Improving a minibinder against a DUF4176 protein

The target was a DUF4176 domain-containing protein from Erysipelotrichales.

Target sequence: MKKEALRNILPIGSVVTLQKGRKKLMIIGRIQEDQYTNTLYEYAAVLYPEGVLNASELYMFQGEDIDRIYHVGLQEEEEFAFRSFMEQKLQDMNLLE

Starting minibinder: MVKEETFQLDENVTLTLYYGDGDIYVQVEIKEDDGPRYQFPVVDSEEELEEVFEEVRELIEELR

Co-folded model of the target and the binder:
């Protein structure tokens, strides 16, 4: 995972559209591994405004797939601490470039 | 404690700085007719922060 992608990673609750779609998505997870491909995705999202309609339906994508950001989720002490934790964990696992 | 500084650079463009856990995070909000749009530039130094302010001022001129 590129270090730059982690530095400006969007918080959960952020609402975006992707370059290949027009439907808004709400980010609910970050740094998610696809267990079948071992691909590390920066984001996991559900449909906006519908939310979780199917518990197994998640849209996984990278930051570079995002076209427009409509809302940035809550950014405060806990969010920034969690970003530091994610960076350290990825560094310890040798998954940062 | 997280510190936040907000700069209203134009009627429709707001830049917010968050100082968290030893890092600086920059958020640019742009008000458009169909709702807000955000940019999230990466900033690793005060020099880069100054560059972001200049780039946003140029963006404001282009939007006019």
């Amino acid at each position: 995972m590129k270090k730059e992608a982690l530095r400006n990673i969007l918080p959960i609750g952020s609402v975006v559209t992707l370059q290949k779609g027009r439907k808004k998505l709400m980010i609910i997870g970050r740094i998610q591994e696809d267990q079948y491909t071992n691909t590390l995705y920066e984001y996991a999202a559900v449909l906006y405004p519908e939310g979780v309609l199917n518990a197994s339906e998640l849209y996984m994508f990278q930051g570079e797939d995002i076209d427009r950001i409509y809302h940035v989720g809550l950014q405060e002490e806990e969010e920034f601490a969690f970003r530091s934790f994610m960076e350290q964990k990825l560094q310890d696992m040798n998954l940062l470039e | 404690m997280v510190k936040e500084e907000t700069f209203q650079l134009d009627e429709n463009v707001t830049l917010t700085l968050y100082y968290g856990d030893g890092d600086i995070y920059v958020q640019v909000e742009i008000k458009e007719d169909d709702g807000p749009r955000y940019q999230f530039p990466v900033v690793d130094s005060e020099e880069e922060l100054e560059e972001v302010f200049e780039e946003v001022r140029e963006l404001i001129e282009e939007l006019r």

All structures were computed rather than measured, so read every effect on binding as a prediction.

The first design, D21N, made predicted binding no different. The swap removed a negative charge from a binder loop, but neither version had a reliable placement on the target, so there were no contacts to compare. The starting minibinder remained the parent sequence, the best so far and the basis for the next swap.

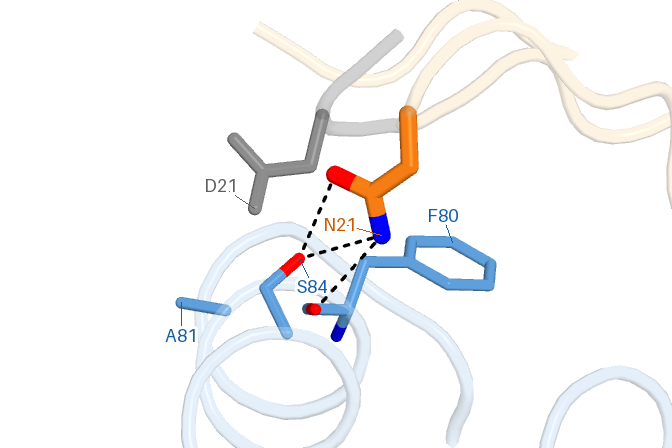
D21N near target Phe80, Ala81 and Ser84, with the old side chain in gray, the new one in orange and target residues in blue. Throughout, dashed lines are the polar contacts of just the one model drawn; some don't hold up in repeat predictions, and the text doesn't count them.

The modelled grip of the I24G variant on the target loosened. The binder still lacked a definite position, leaving no contacts to explain the result. Glycine generally suits strands poorly and may have destabilized the binder's third strand.

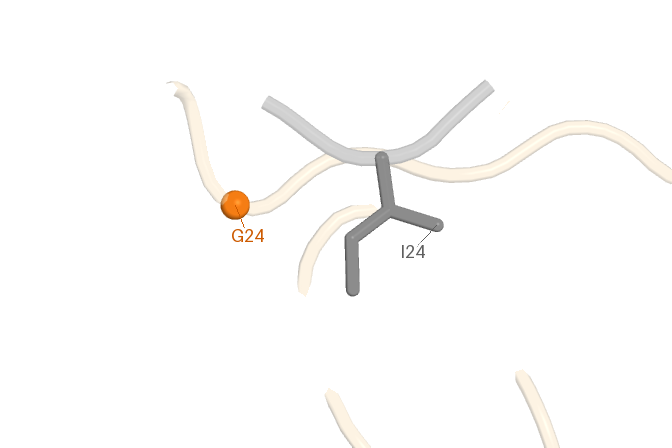
I24G, with the old binder overlaid on the new pose and no target residue near enough to draw.

Engineered into the parent sequence, I24K weakened predicted binding, again without a dependable pose. Since both glycine and a charged side chain fared worse here, the binder's fold may have relied on the hydrophobic Ile24, which was retained.

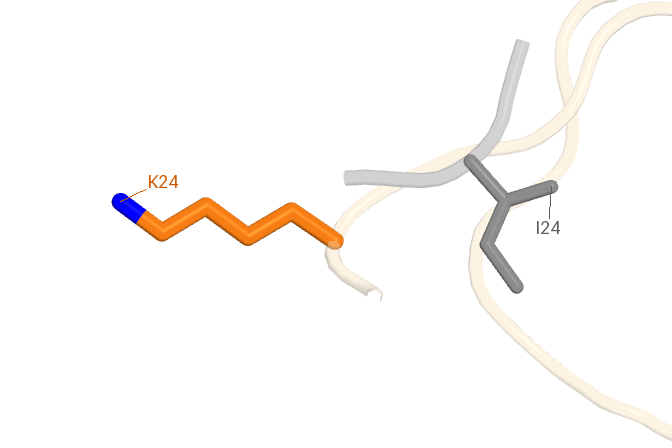
I24K, with the old binder overlaid on the new pose and no target residue within drawing range.

Taken on its own, G20Y appeared to favor binding in the prediction. The binder now took up a credible position, with Tyr20 on its second strand resting against Phe80 and Ala81 of a target helix. The ring probably supplied a packing surface that glycine could not offer. This design became the parent sequence.

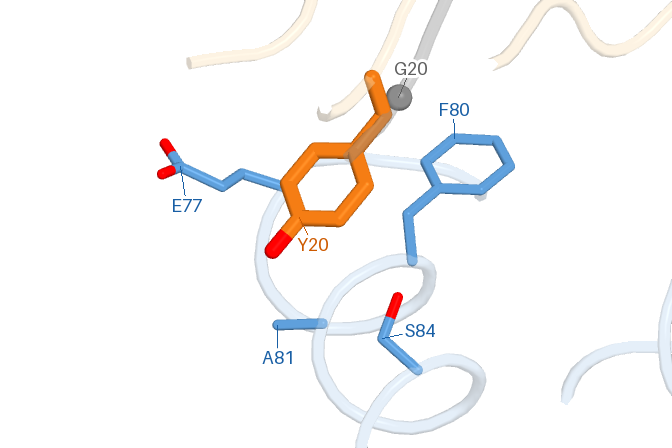
G20Y with target Glu77, Phe80, Ala81 and Ser84.

For Y20H, the computed binding verdict was neutral. Histidine kept the contact with target Phe80, gave up Ala81 and formed a hydrogen bond to Glu77, while binder Phe40 gained packing against target Val72. Either ring seemed able to serve beside Phe80, and Tyr20 stayed.

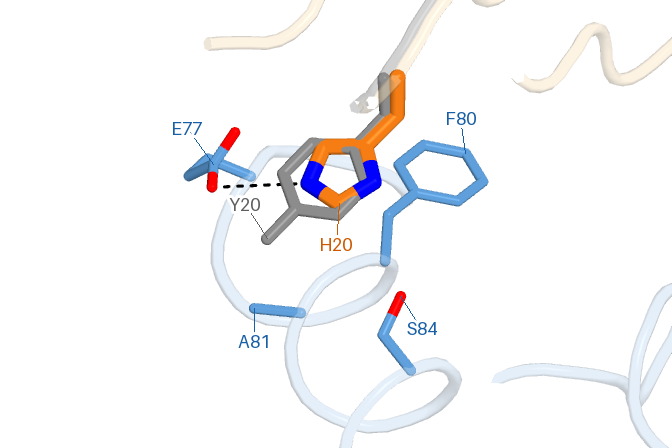
Y20H with target Glu77, Phe80, Ala81 and Ser84.

Predicted affinity after the combined swaps Y20L, Y25F and V43Y was greatly reduced. In the parent sequence, Tyr20 had lain against target Phe80 and Ala81, Tyr25 against target Arg7 and Phe80, and the Val43 backbone had hydrogen-bonded to Arg7. The variant could no longer be placed reliably and was dropped, with no way to single out one swap as the cause.

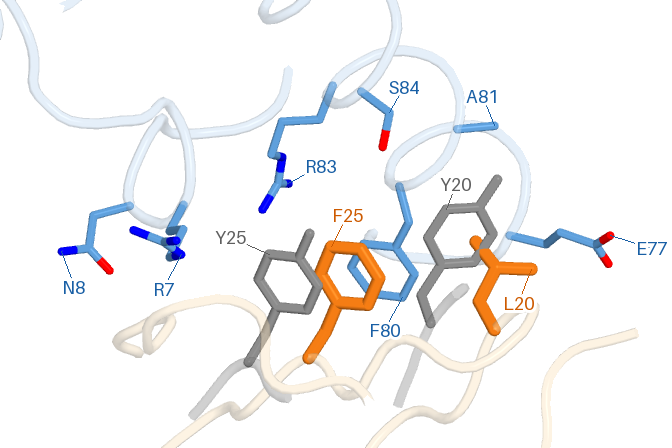
Y20L and Y25F with target residues including Arg7, Phe80 and Ala81.

F40T made predicted binding stronger. On the binder's fourth strand, Phe40 had leaned on Asn8 and Leu10 of the target. Threonine gave up that packing but kept the backbone hydrogen bond to Asn8. Elsewhere, binder Gln27 met target Val72, binder Arg37 met target Arg68, and binder Tyr38 formed a backbone-to-backbone hydrogen bond with target Ile69. A smaller side chain well suited to strands may have let the two proteins' strands pair. The swap was carried forward.

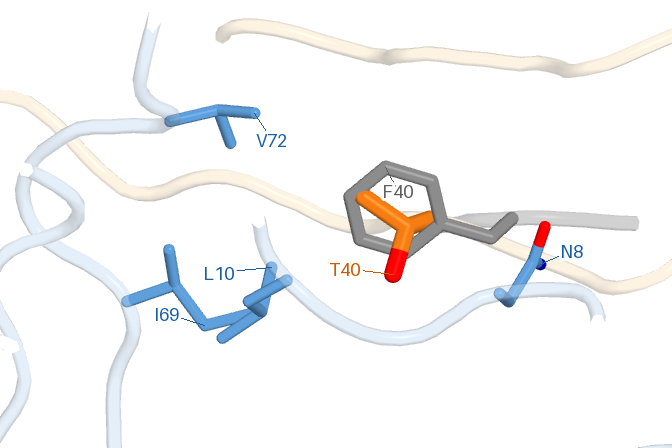
F40T with target Asn8, Leu10, Ile69 and Val72.

The computed grip of the Y18R variant tightened. Both tyrosine and arginine at this second-strand position lay against target Gln75 and Phe80, so the contacts did not explain the gain. One possibility was that a positive charge suited the nearby target Glu76 and Glu77, although no salt bridge appeared. Arg18 joined Tyr20 and Thr40 in the parent sequence.

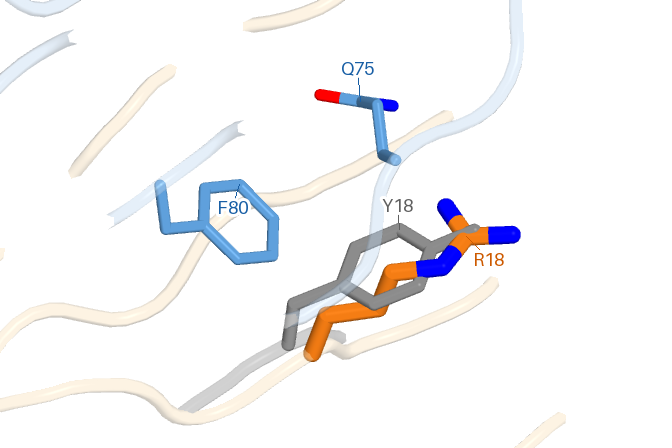
Y18R with target Gln75 and Phe80.

Introduced together into the parent sequence, R18T, D34Q and R37E sharply loosened predicted binding. Thr18 reached target Phe80 but not Gln75. Gln34 lost the salt bridge that Asp34 had made with target Arg68, while Glu37 packed against that arginine as Arg37 had. Binder Met1, Tyr20 and Gln27 also lost their respective contacts with target Glu77, Ala81 and Gln75. A new salt bridge from binder Glu32 to Arg68 apparently could not compensate. The swaps' separate effects were unknown, and none was kept.

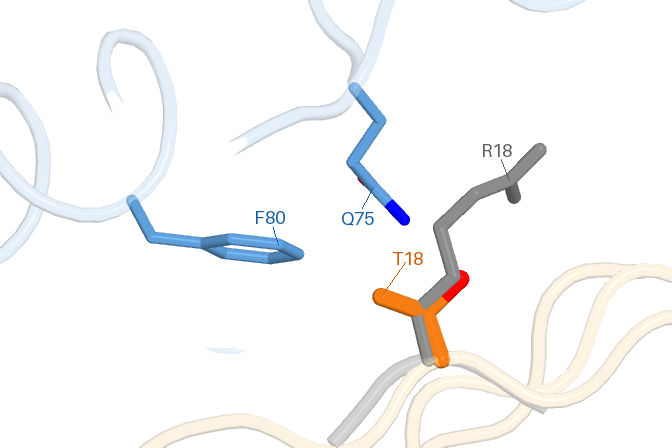
R18T with target Gln75 and Phe80.

By itself, Y38F appeared binding-neutral in the model. This fourth-strand residue kept its backbone bond to target Ile69 and its packing along Ile69, Tyr70, His71 and Val72, although binder Tyr20 slipped off target Ala81. The hydroxyl therefore seemed dispensable, but with nothing gained, Tyr38 remained.

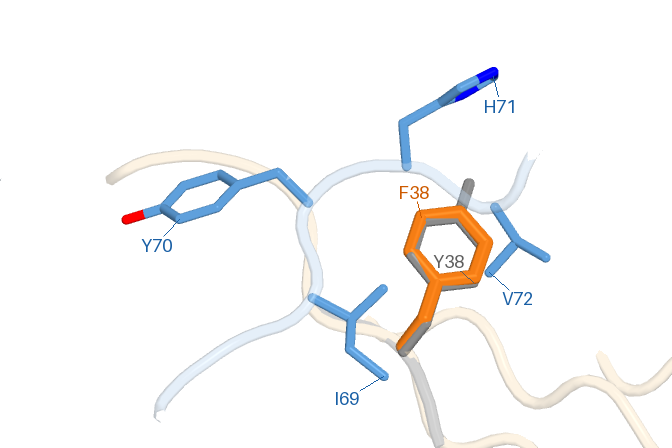
Y38F with target Ile69, Tyr70, His71 and Val72.

For R18L, T40W and D44E together, the predicted verdict was strongly unfavorable. Leu18 kept target Gln75 but lost Phe80, and binder loop residue 44 only grazed target Arg7 before and after. Thr40 had rested on target Val72 in this parent sequence, whereas Trp40 also reached Asn8, Leu10 and Gln75 and hydrogen-bonded to the Asn8 backbone. Binder Gln27 lost its bond to Gln75, and Tyr20 left target Ala81. Extra contacts at one position thus did not ensure a better design. Bulk at 40 or the loss of Arg18 could have been responsible, and the set was discarded.

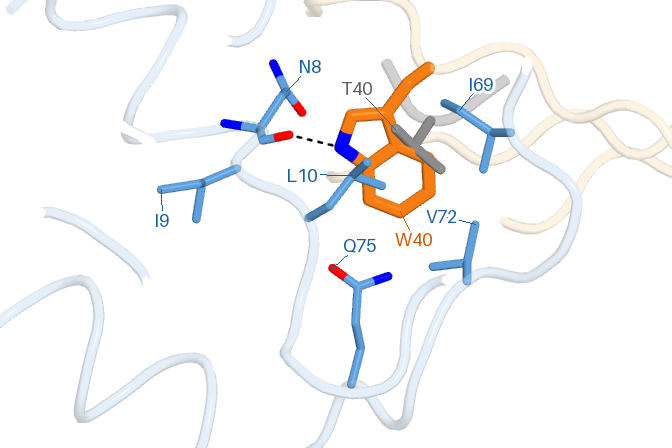
T40W with target residues including Asn8, Leu10, Val72 and Gln75.

Computed affinity after P36E was reduced. Both residues hydrogen-bonded through their backbone to target Arg68. The only contact lost, between binder Tyr20 and target Ala81, had also vanished harmlessly with Y38F, so it offered little explanation. Pro36, which was kept, may have held the start of the fourth strand in a useful shape.

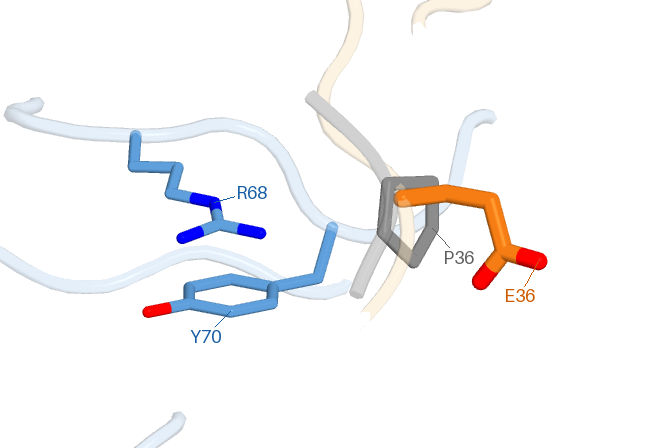
P36E with target Arg68 and Tyr70.

Y38L left predicted binding about the same. Leucine preserved the backbone bond to target Ile69 and the packing on Ile69, Tyr70 and Val72, but missed His71. Binder Glu32 gained a salt bridge to target Arg68 and binder Pro36 met target Tyr70. Against that, binder Arg37 approached the like-charged Arg68, and binder Tyr20 and Thr40 lost target Ala81 and Val72, respectively. The backbone pairing seemed to matter more than an aromatic ring here, and the parent sequence stood.

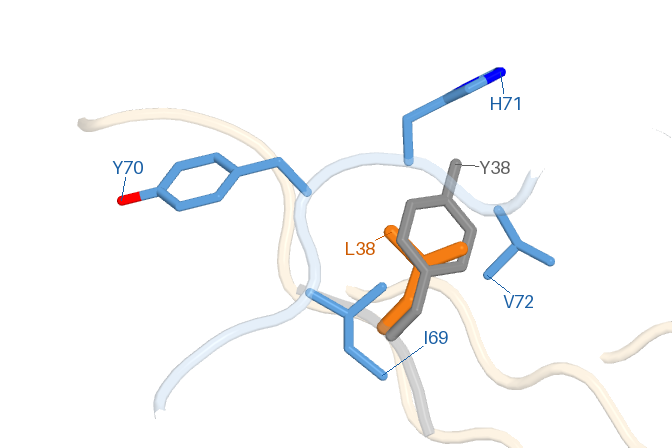
Y38L with target Ile69, Tyr70, His71 and Val72.

The modelled grip of the D34L variant loosened. Asp34, in a binder loop, had formed a salt bridge with target Arg68, which the uncharged leucine merely brushed. Binder Glu32 paired with Arg68 instead but apparently was no adequate substitute. This single swap suggested that the negative charge at 34 was useful, and Asp34 stayed.

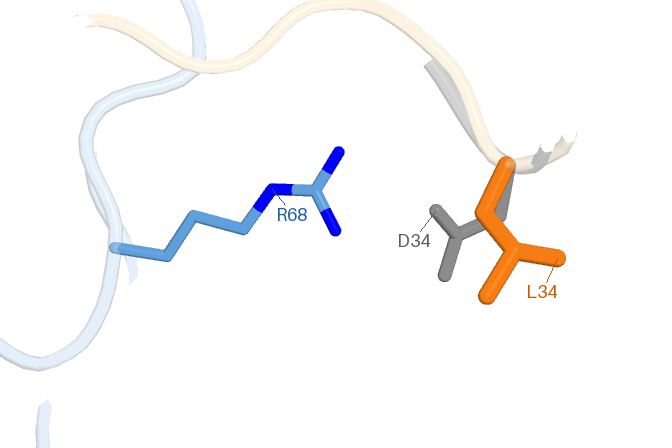
D34L with target Arg68.

Built into the parent sequence, Q27T preserved predicted binding. On the third strand, the shorter threonine lost glutamine's packing against target Val72 but kept a hydrogen bond to Gln75, which may have been enough. Binder Tyr20 again parted from target Ala81. The swap was not adopted.

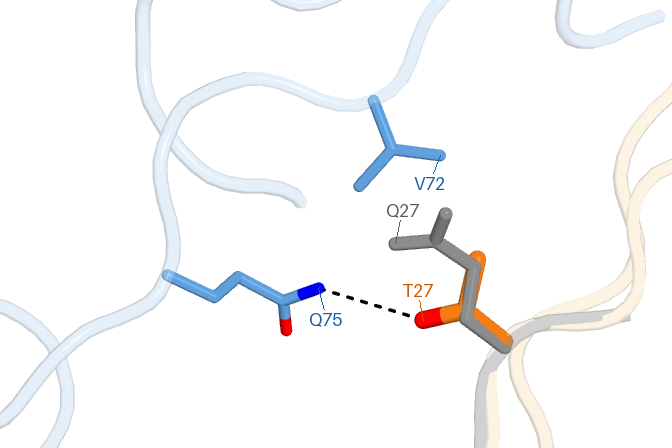
Q27T with target Val72 and Gln75.

Taken as a group, L9M, P41K and V43I appeared to favor binding in the model. Residue 9, on the binder's first strand, had no lasting target contact in either form. Residues 41 and 43, on the fourth, only skimmed target Asn8 and Arg7, respectively, before and after. However, binder Thr40 traded its packing on target Val72 for backbone and side-chain hydrogen bonds to Asn8, while Tyr20 lost target Ala81. The benefit may have come indirectly from a shift of the fourth strand. No single swap could be credited, and all three entered the parent sequence.

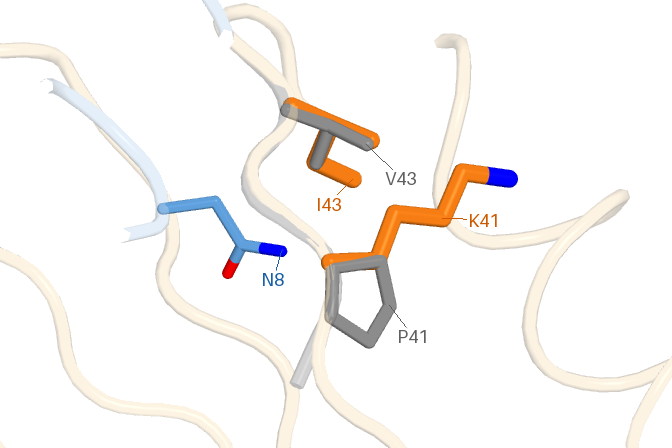
P41K and V43I with target Asn8.

When Q27T was tried in this new parent sequence, the predicted verdict was neutral. This time the hydrogen bond from Gln27 to target Gln75 disappeared, and Thr27 made only glancing contact with Val72 and Gln75. That bond therefore seemed unnecessary, at least in this background. Gln27 was retained.

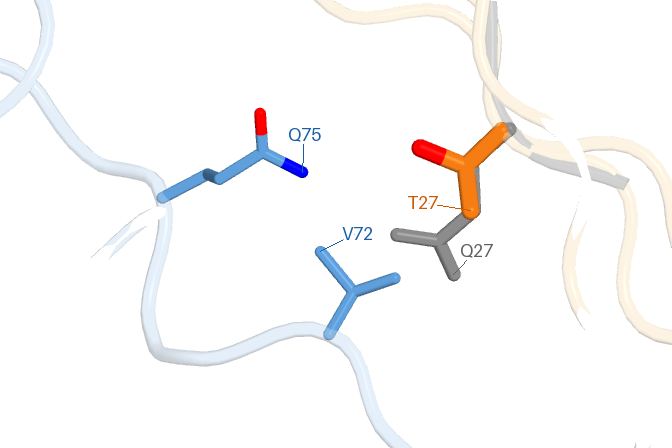
Q27T with target Val72 and Gln75.

The best design overall carried L9M, Y18R, G20Y, F40T, P41K and V43I. It had a confidently modelled interface and was predicted to bind far better than the start.

Final sequence: MVKEETFQMDENVTLTLRYYDGDIYVQVEIKEDDGPRYQTKVIDSEEELEEVFEEVRELIEELR

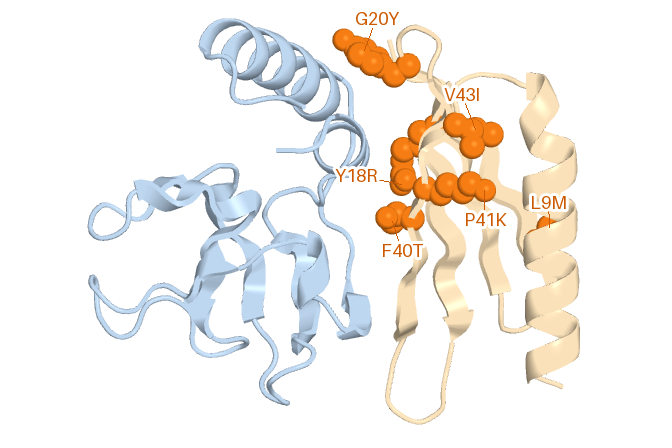
The whole final complex, with the target in pale blue, the binder in pale orange and side chains that differ from the start as orange spheres.

Overall, the predictions favored a binder that covered target Phe80 and paired with the target strand around Ile69. At Phe80, they preferred a ring at binder position 20, either tyrosine or histidine, and arginine over tyrosine at 18, with binder Val2 and Tyr25 completing the patch. Along the strand, position 38 supplied a backbone hydrogen bond and accepted tyrosine, phenylalanine or leucine. Target Arg68 was best served by an acidic residue at 34 and proline at 36. Near target Asn8, the small, polar Thr40 was favored, while binder Asp23 and Val42 engaged target Arg7, although those two were never varied. Position 27 tolerated glutamine or threonine.

The predictions argued against replacing binder Ile24 with glycine or lysine, removing the charge of Asp34, putting glutamate at 36 or placing a bulky aromatic residue at 40. Threonine or leucine at 18 and leucine at 20 also deserved caution, though they were tried only alongside other swaps.